# Editing a minibinder against an Activator of Hsp90 ATPase homologue

The target was the Activator of Hsp90 ATPase homologue 1/2-like C-terminal domain-containing protein from Alphaproteobacteria.

Target sequence: MQGPDADASMQGPDADASMQGSDADASMQGSDADASMQGSDADAAQRTMVIERLIKAPVATVWRAWMTPGSLPQWWGPDGFACRTRRIDLRQGGDWVFDMIGPDGTVYPNHHRFTLVQPETRIDYVLHHGENGPKHADARVSFEDIGGQTRVTLRMTFLTAADYAQARDFGAVELGRQTLGKLARFVGAG

Starting minibinder: MLTLDEKLEIKAKKAFKKYPNPSSYNMGYFLAHFYRKNGVKDKETSKRLGKRFKELYEEFKKSQQ

All structures and binding outcomes reported here were computed, and none was measured.

## Y29F

Binder Tyr29, in helix 2, hydrogen-bonded to target His136 and touched Ala167, Phe170, Ala172 and Leu175. The phenylalanine mutant ranked worse, so the starting sequence remained the working design. The binder shifted, and Phe29 met target Ala17 and Ser18, keeping only Leu175 of its former partners. The missing hydroxyl had probably helped position the ring.

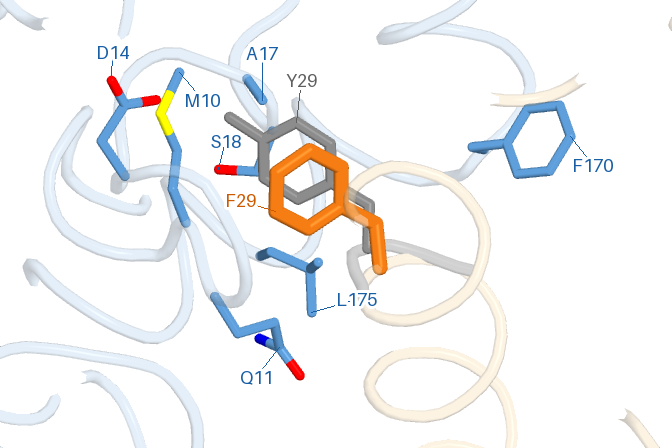
Y29F near target Ala17, Ser18, Phe170 and Leu175, with the old side chain gray, the new one orange and target residues blue. Dashes in these pictures mark polar contacts in a single prediction; the discussion ignores those that don't recur across predictions.

## N26F

Phenylalanine replaced binder Asn26, a helix 2 residue that hydrogen-bonded to target Gln166 and touched Phe170. Predicted affinity rose, and the mutant became the working design. In an altered pose, the ring lay against target His136, Gln166, Ala167 and Phe170. The broader nonpolar contact apparently outweighed the lost hydrogen bond.

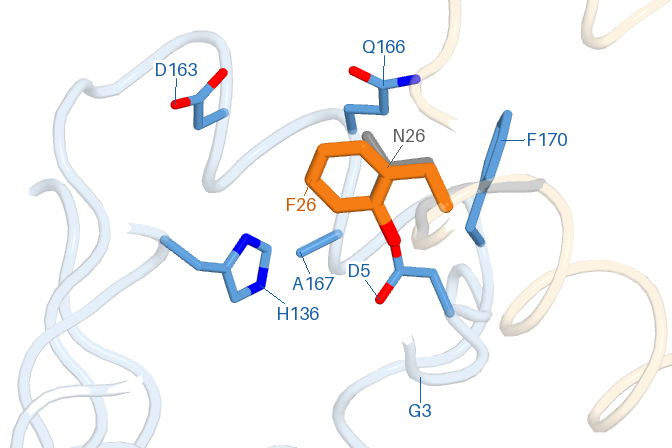
N26F with target His136, Gln166, Ala167 and Phe170.

## Y29W

Binder Tyr29, now resting against target Leu175, was enlarged to tryptophan. This mutant ranked worse than the working design. The indole also reached target Phe158, Ala167 and Ala172, but the binder moved, suggesting that the larger ring fitted only at a cost to the overall arrangement.

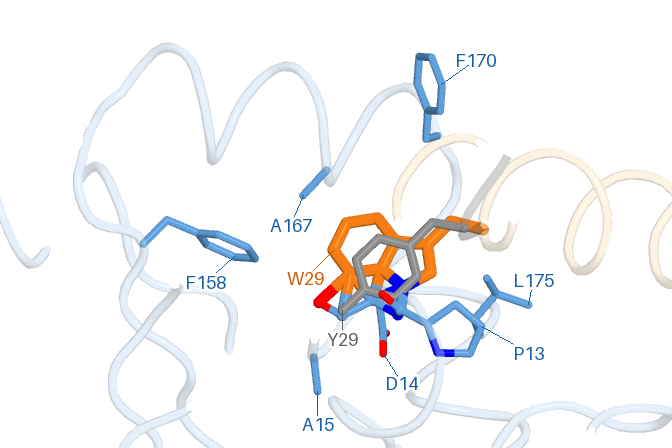
Y29W with target Phe158, Ala167, Phe170 and Leu175.

## F26L

Leucine was tried in place of binder Phe26, which contacted target His136, Gln166, Ala167 and Phe170. Predicted affinity fell sharply. The pose changed, and leucine kept all of those partners except His136. Hydrophobicity alone seemed insufficient without the reach and flat face of the ring.

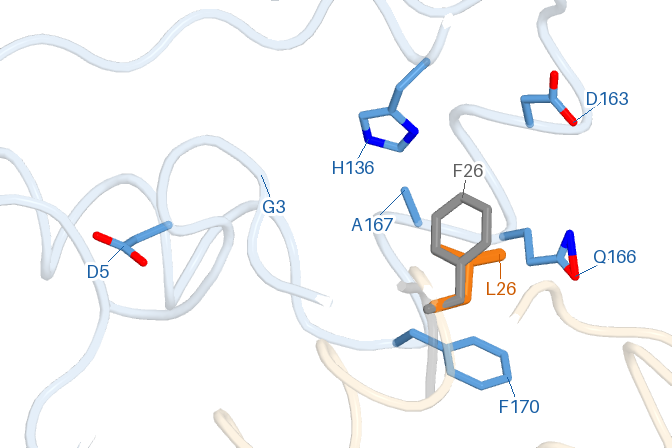
F26L with target His136, Gln166, Ala167 and Phe170.

## F26R/H33N

Binder Phe26 became arginine, while His33, which touched target Gly171, Glu174 and Leu175 from further along helix 2, became asparagine. The double mutant ranked worse. Arg26 formed a salt bridge with target Asp163 and a hydrogen bond to Gln166 but lost His136, and the shorter Asn33 only grazed target Glu174 and Leu175. The new polar bonds may not have repaid the lost packing, though either edit could have been responsible.

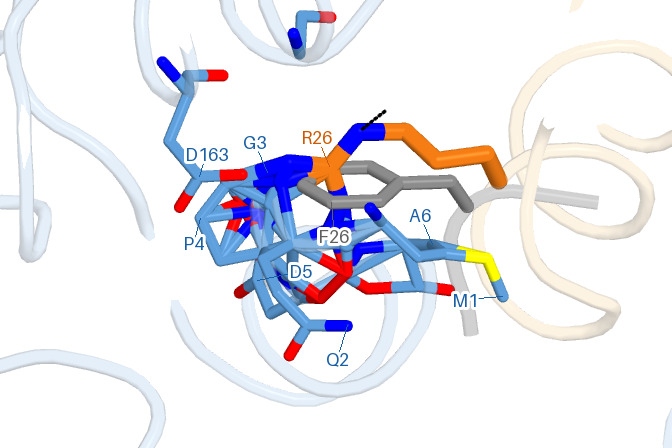
F26R with target Asp163 and Ala167.

## K47A/G50I

In binder helix 3, Lys47 lay against target Asp104, which Gly50 only brushed. Changing them to alanine and isoleucine left predicted affinity about level, and neither edit was kept. Both new side chains made only marginal contact. As the pose shifted, binder Lys43 and Ser46 engaged target Asp104, while binder Lys54 lost its hydrogen bond to target Thr106, so gains and losses may have cancelled.

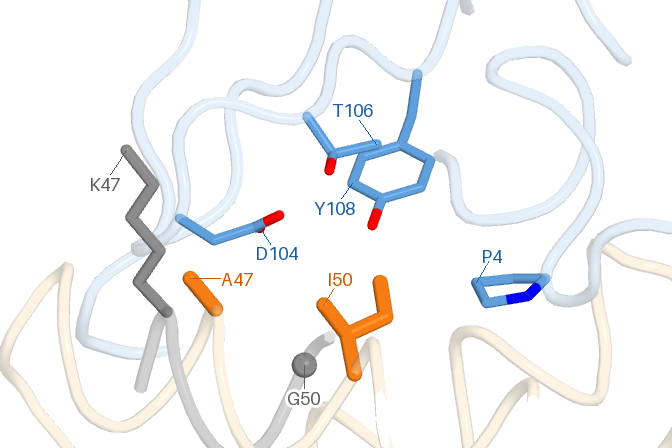
K47A/G50I with target Asp104, Thr106 and Tyr108.

## R36P

Binder Arg36, in helix 2, formed a salt bridge with target Glu174. With proline there, the design ranked worse. The bridge disappeared, Pro36 scarcely reached target Gln178, and binder His33 lost target Leu175. Proline lacks a backbone amide hydrogen and may also have disturbed the helix.

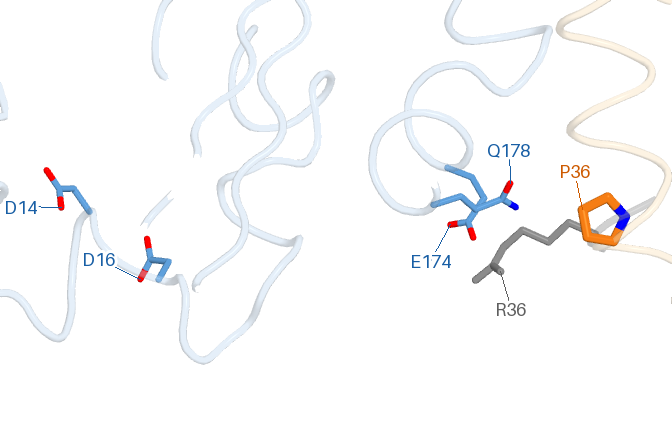
R36P with target Glu174 and Gln178.

## Y25I/G28M

In binder helix 2, isoleucine replaced Tyr25, which touched target His129, and methionine replaced Gly28, which had only faint contacts, including target Phe81 and Tyr108. The mutant ranked better, and both edits were carried forward. In the new pose, Ile25 met target Met1, His129 and His136, while Met28 reached target Met1, Pro78, Phe81, Met100 and Tyr108. Methionine plausibly filled a hydrophobic space that glycine had left empty, but neither edit was tested alone.

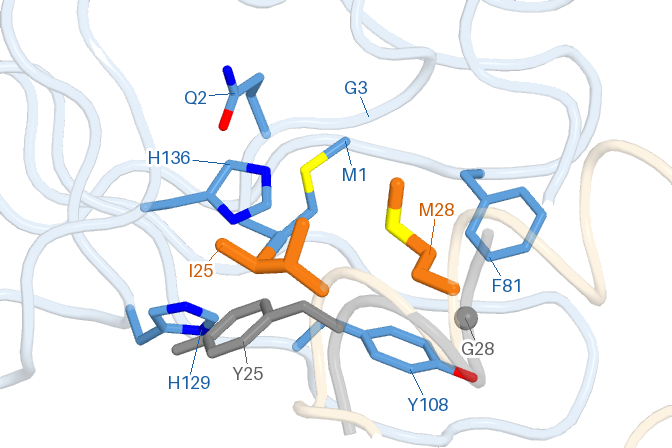
Y25I/G28M with target Met1, Phe81, Tyr108, His129 and His136.

## Y29A

Binder Tyr29 now hydrogen-bonded to target His136 and touched Met1, Ala172 and Leu175. Truncating it to alanine caused a large fall in predicted affinity. Of those partners only Leu175 remained, and the binder shifted. The loss of both ring and hydroxyl probably removed a central anchor.

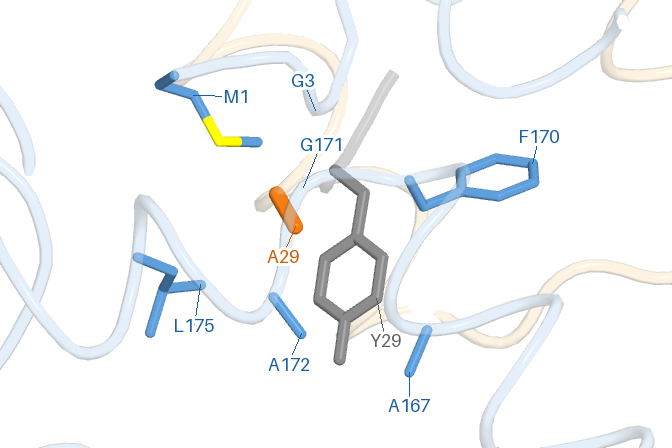
Y29A with target Met1, Phe170, Ala172 and Leu175.

## H33Q

Glutamine was substituted for binder His33, then in contact with target Phe170, Gly171 and Leu175. Predicted affinity fell. The pose moved, and Gln33 retained only Gly171. A flexible amide seemingly could not cover this surface as the imidazole ring had.

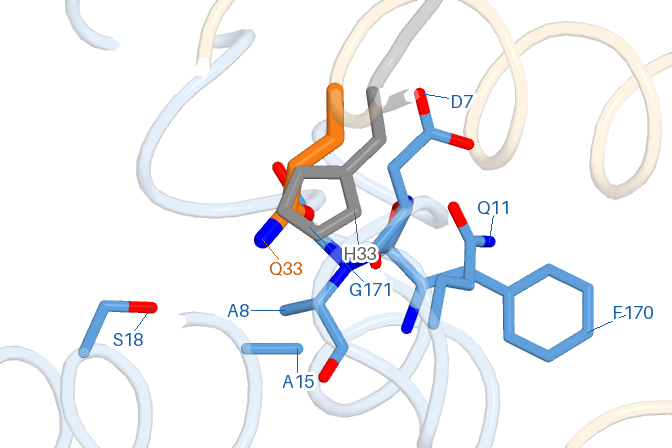
H33Q with target Phe170 and Gly171.

## A32E

Binder Ala32, in helix 2, sat against target Pro78, Phe81 and Leu175. The glutamate mutant ranked far worse. Glu32 had the same neighbours, so the likely penalty was placing a larger, charged group in a nonpolar site. Nearby binder residues Met28, His33 and Tyr35 also lost contact with parts of that patch.

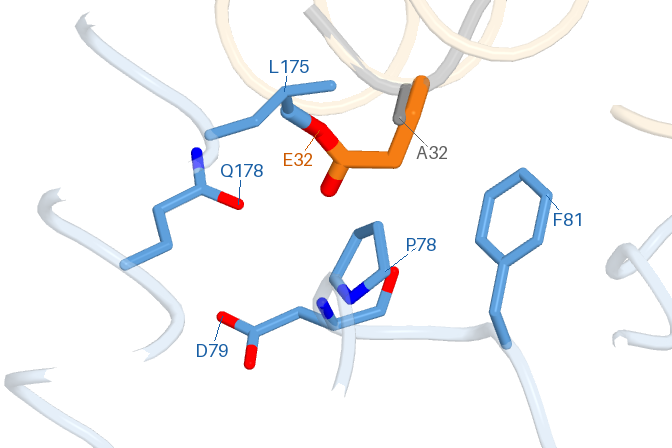
A32E with target Pro78, Phe81 and Leu175.

## Y19S

Binder Tyr19, in the loop before helix 2, touched target Gln166, Asp169 and Phe170 and hydrogen-bonded to Asp169. Predicted affinity fell steeply when it became serine. Ser19 hydrogen-bonded to Gln166 but lost the other partners, and binder Tyr29 separated from target His136 and Ala172. The loop tyrosine therefore appeared to help hold the wider interface in place.

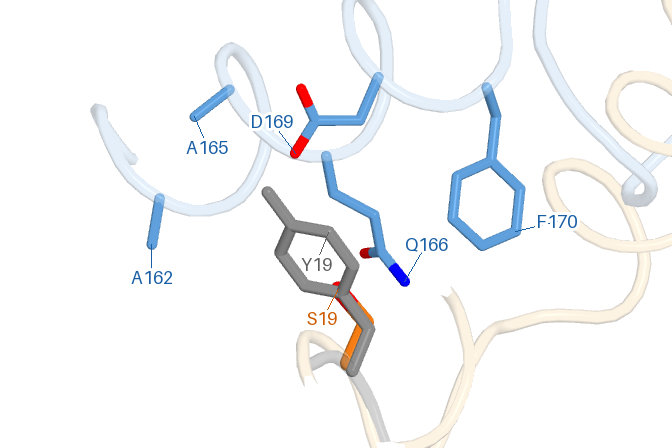
Y19S with target Gln166, Asp169 and Phe170.

## R36Y

Binder Arg36, which by now touched target Glu174 without a salt bridge, was changed to tyrosine. Predicted affinity rose, and the edit joined the working design. Tyr36 still lay against Glu174, which gained a hydrogen bond from binder His33 and a salt bridge from binder Lys37. The benefit may have been indirect, with the ring letting its neighbours engage the carboxylate.

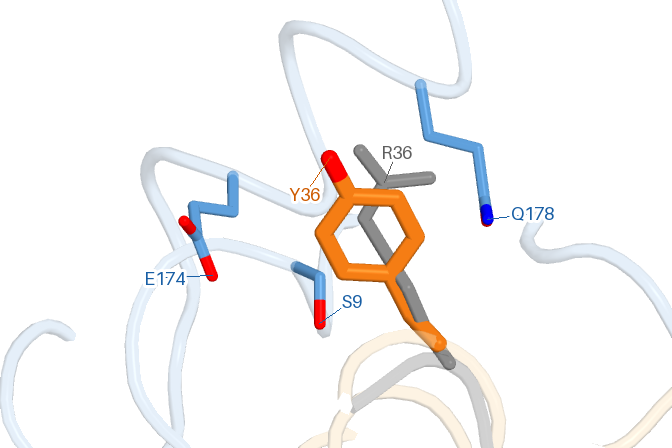
R36Y with target Ser9, Glu174 and Gln178.

## H33L

Binder His33 now hydrogen-bonded to target Glu174 and the Ser9 backbone, and also touched Ala8, Met10, Phe170, Gly171 and Leu175. Leucine at this position ranked far worse. In a shifted pose, it contacted only Gly171 and Glu174 and made no hydrogen bonds. Together with the glutamine result, this suggested that the site favored a side chain that was both ring-shaped and polar.

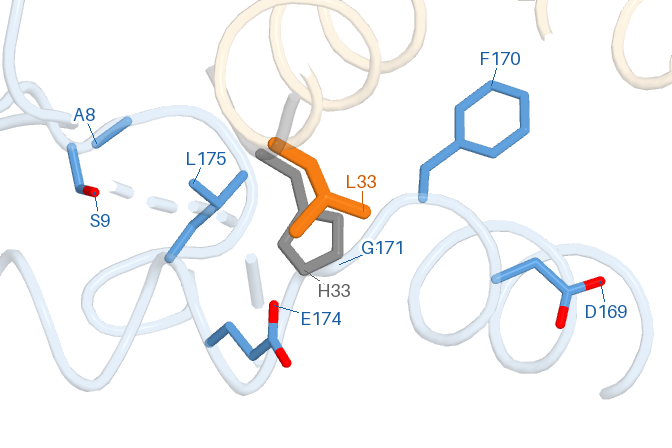
H33L with target Ser9, Phe170, Gly171, Glu174 and Leu175.

## S24A

Binder Ser24, in helix 2, lightly brushed target Tyr108, Pro109 and His129. The alanine mutant ranked about the same, and serine was retained. Although the pose changed, Ala24 likewise only skimmed Tyr108, implying that the hydroxyl contributed little.

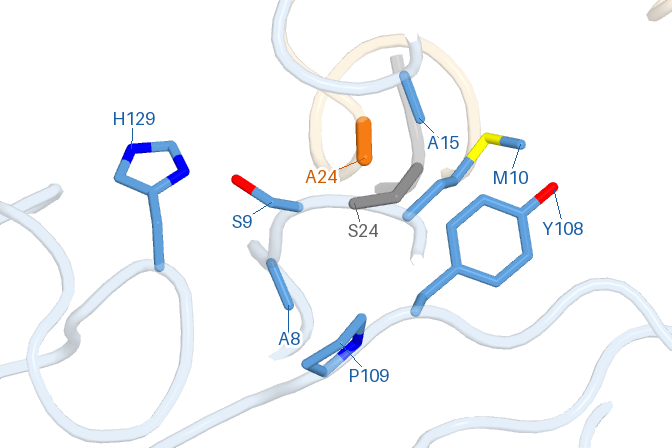
S24A with target Tyr108, Pro109 and His129.

## I25Q/F30K

Glutamine replaced binder Ile25, beside target His129 and His136, and lysine replaced binder Phe30, a helix 2 residue beside target Phe170. Predicted affinity was essentially unchanged, and the pair was not adopted. Both positions kept their partners, and Gln25 added a hydrogen bond to the backbone of target Pro109. These positions may tolerate polar side chains, or the edits may have offset each other.

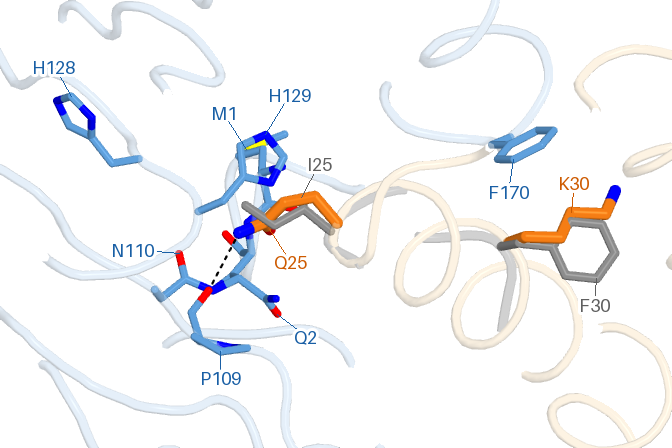
I25Q/F30K with target Pro109, His129 and Phe170.

## F26T/A32I

Binder Phe26, spanning target His136, Asp163, Gln166, Ala167 and Phe170, became threonine. Binder Ala32, against target Pro78, Phe81 and Leu175, became isoleucine. The mutant ranked far worse. Thr26 kept only Gln166 and Phe170. Ile32 retained its neighbours, but binder Met28 and Leu31 lost target Phe81, and Met28 also lost target Met100. The missing ring, crowding at position 32, or both could explain the result.

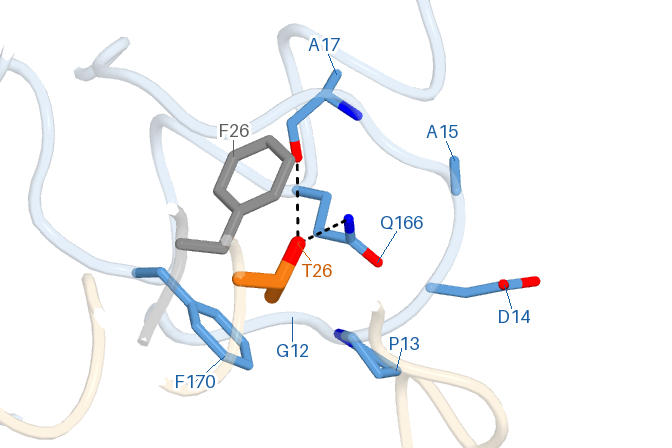
F26T with target Gln166 and Phe170.

## The resulting design

The best design carried Y25I/N26F/G28M/R36Y. It ranked far better than the start, and its interface was predicted with confidence.

Final sequence: MLTLDEKLEIKAKKAFKKYPNPSSIFMMYFLAHFYYKNGVKDKETSKRLGKRFKELYEEFKKSQQ

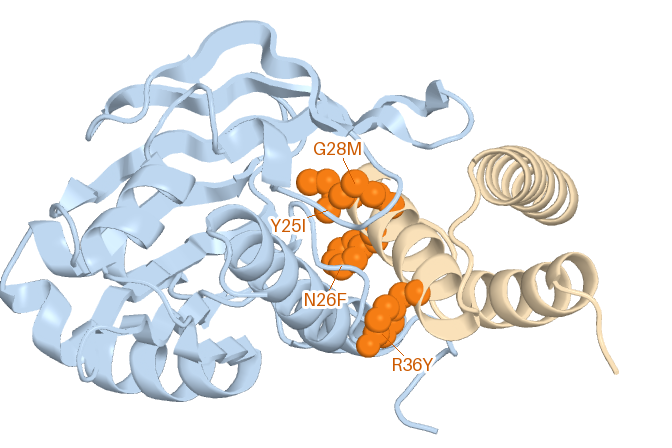
The final complex, with the target pale blue, the binder pale orange and the Y25I/N26F/G28M/R36Y side chains as orange spheres.

## What the target wanted from a binder

The predictions favored an interface carried by binder helix 2 and the preceding loop. Binder Tyr19, Phe26 and Tyr29 set aromatic rings against the target surface running from Asp163 to Leu175, with the tyrosines hydrogen-bonding to target Asp169 and His136, respectively. Near target Glu174, the preferred binder residues were histidine at 33 and tyrosine at 36. The hydrophobic patch around target Phe81 suited a small, nonpolar binder Ala32 and a long Met28, although the latter was favored only in combination with Ile25.

Binder position 24, and the pairs 25/30 and 47/50, tolerated the edits tried without a predicted gain. The changes to avoid were removing the rings at 19, 26 or 33, replacing Tyr29 even with another aromatic residue, introducing proline at 36, and placing a negative charge, or possibly extra bulk, at 32.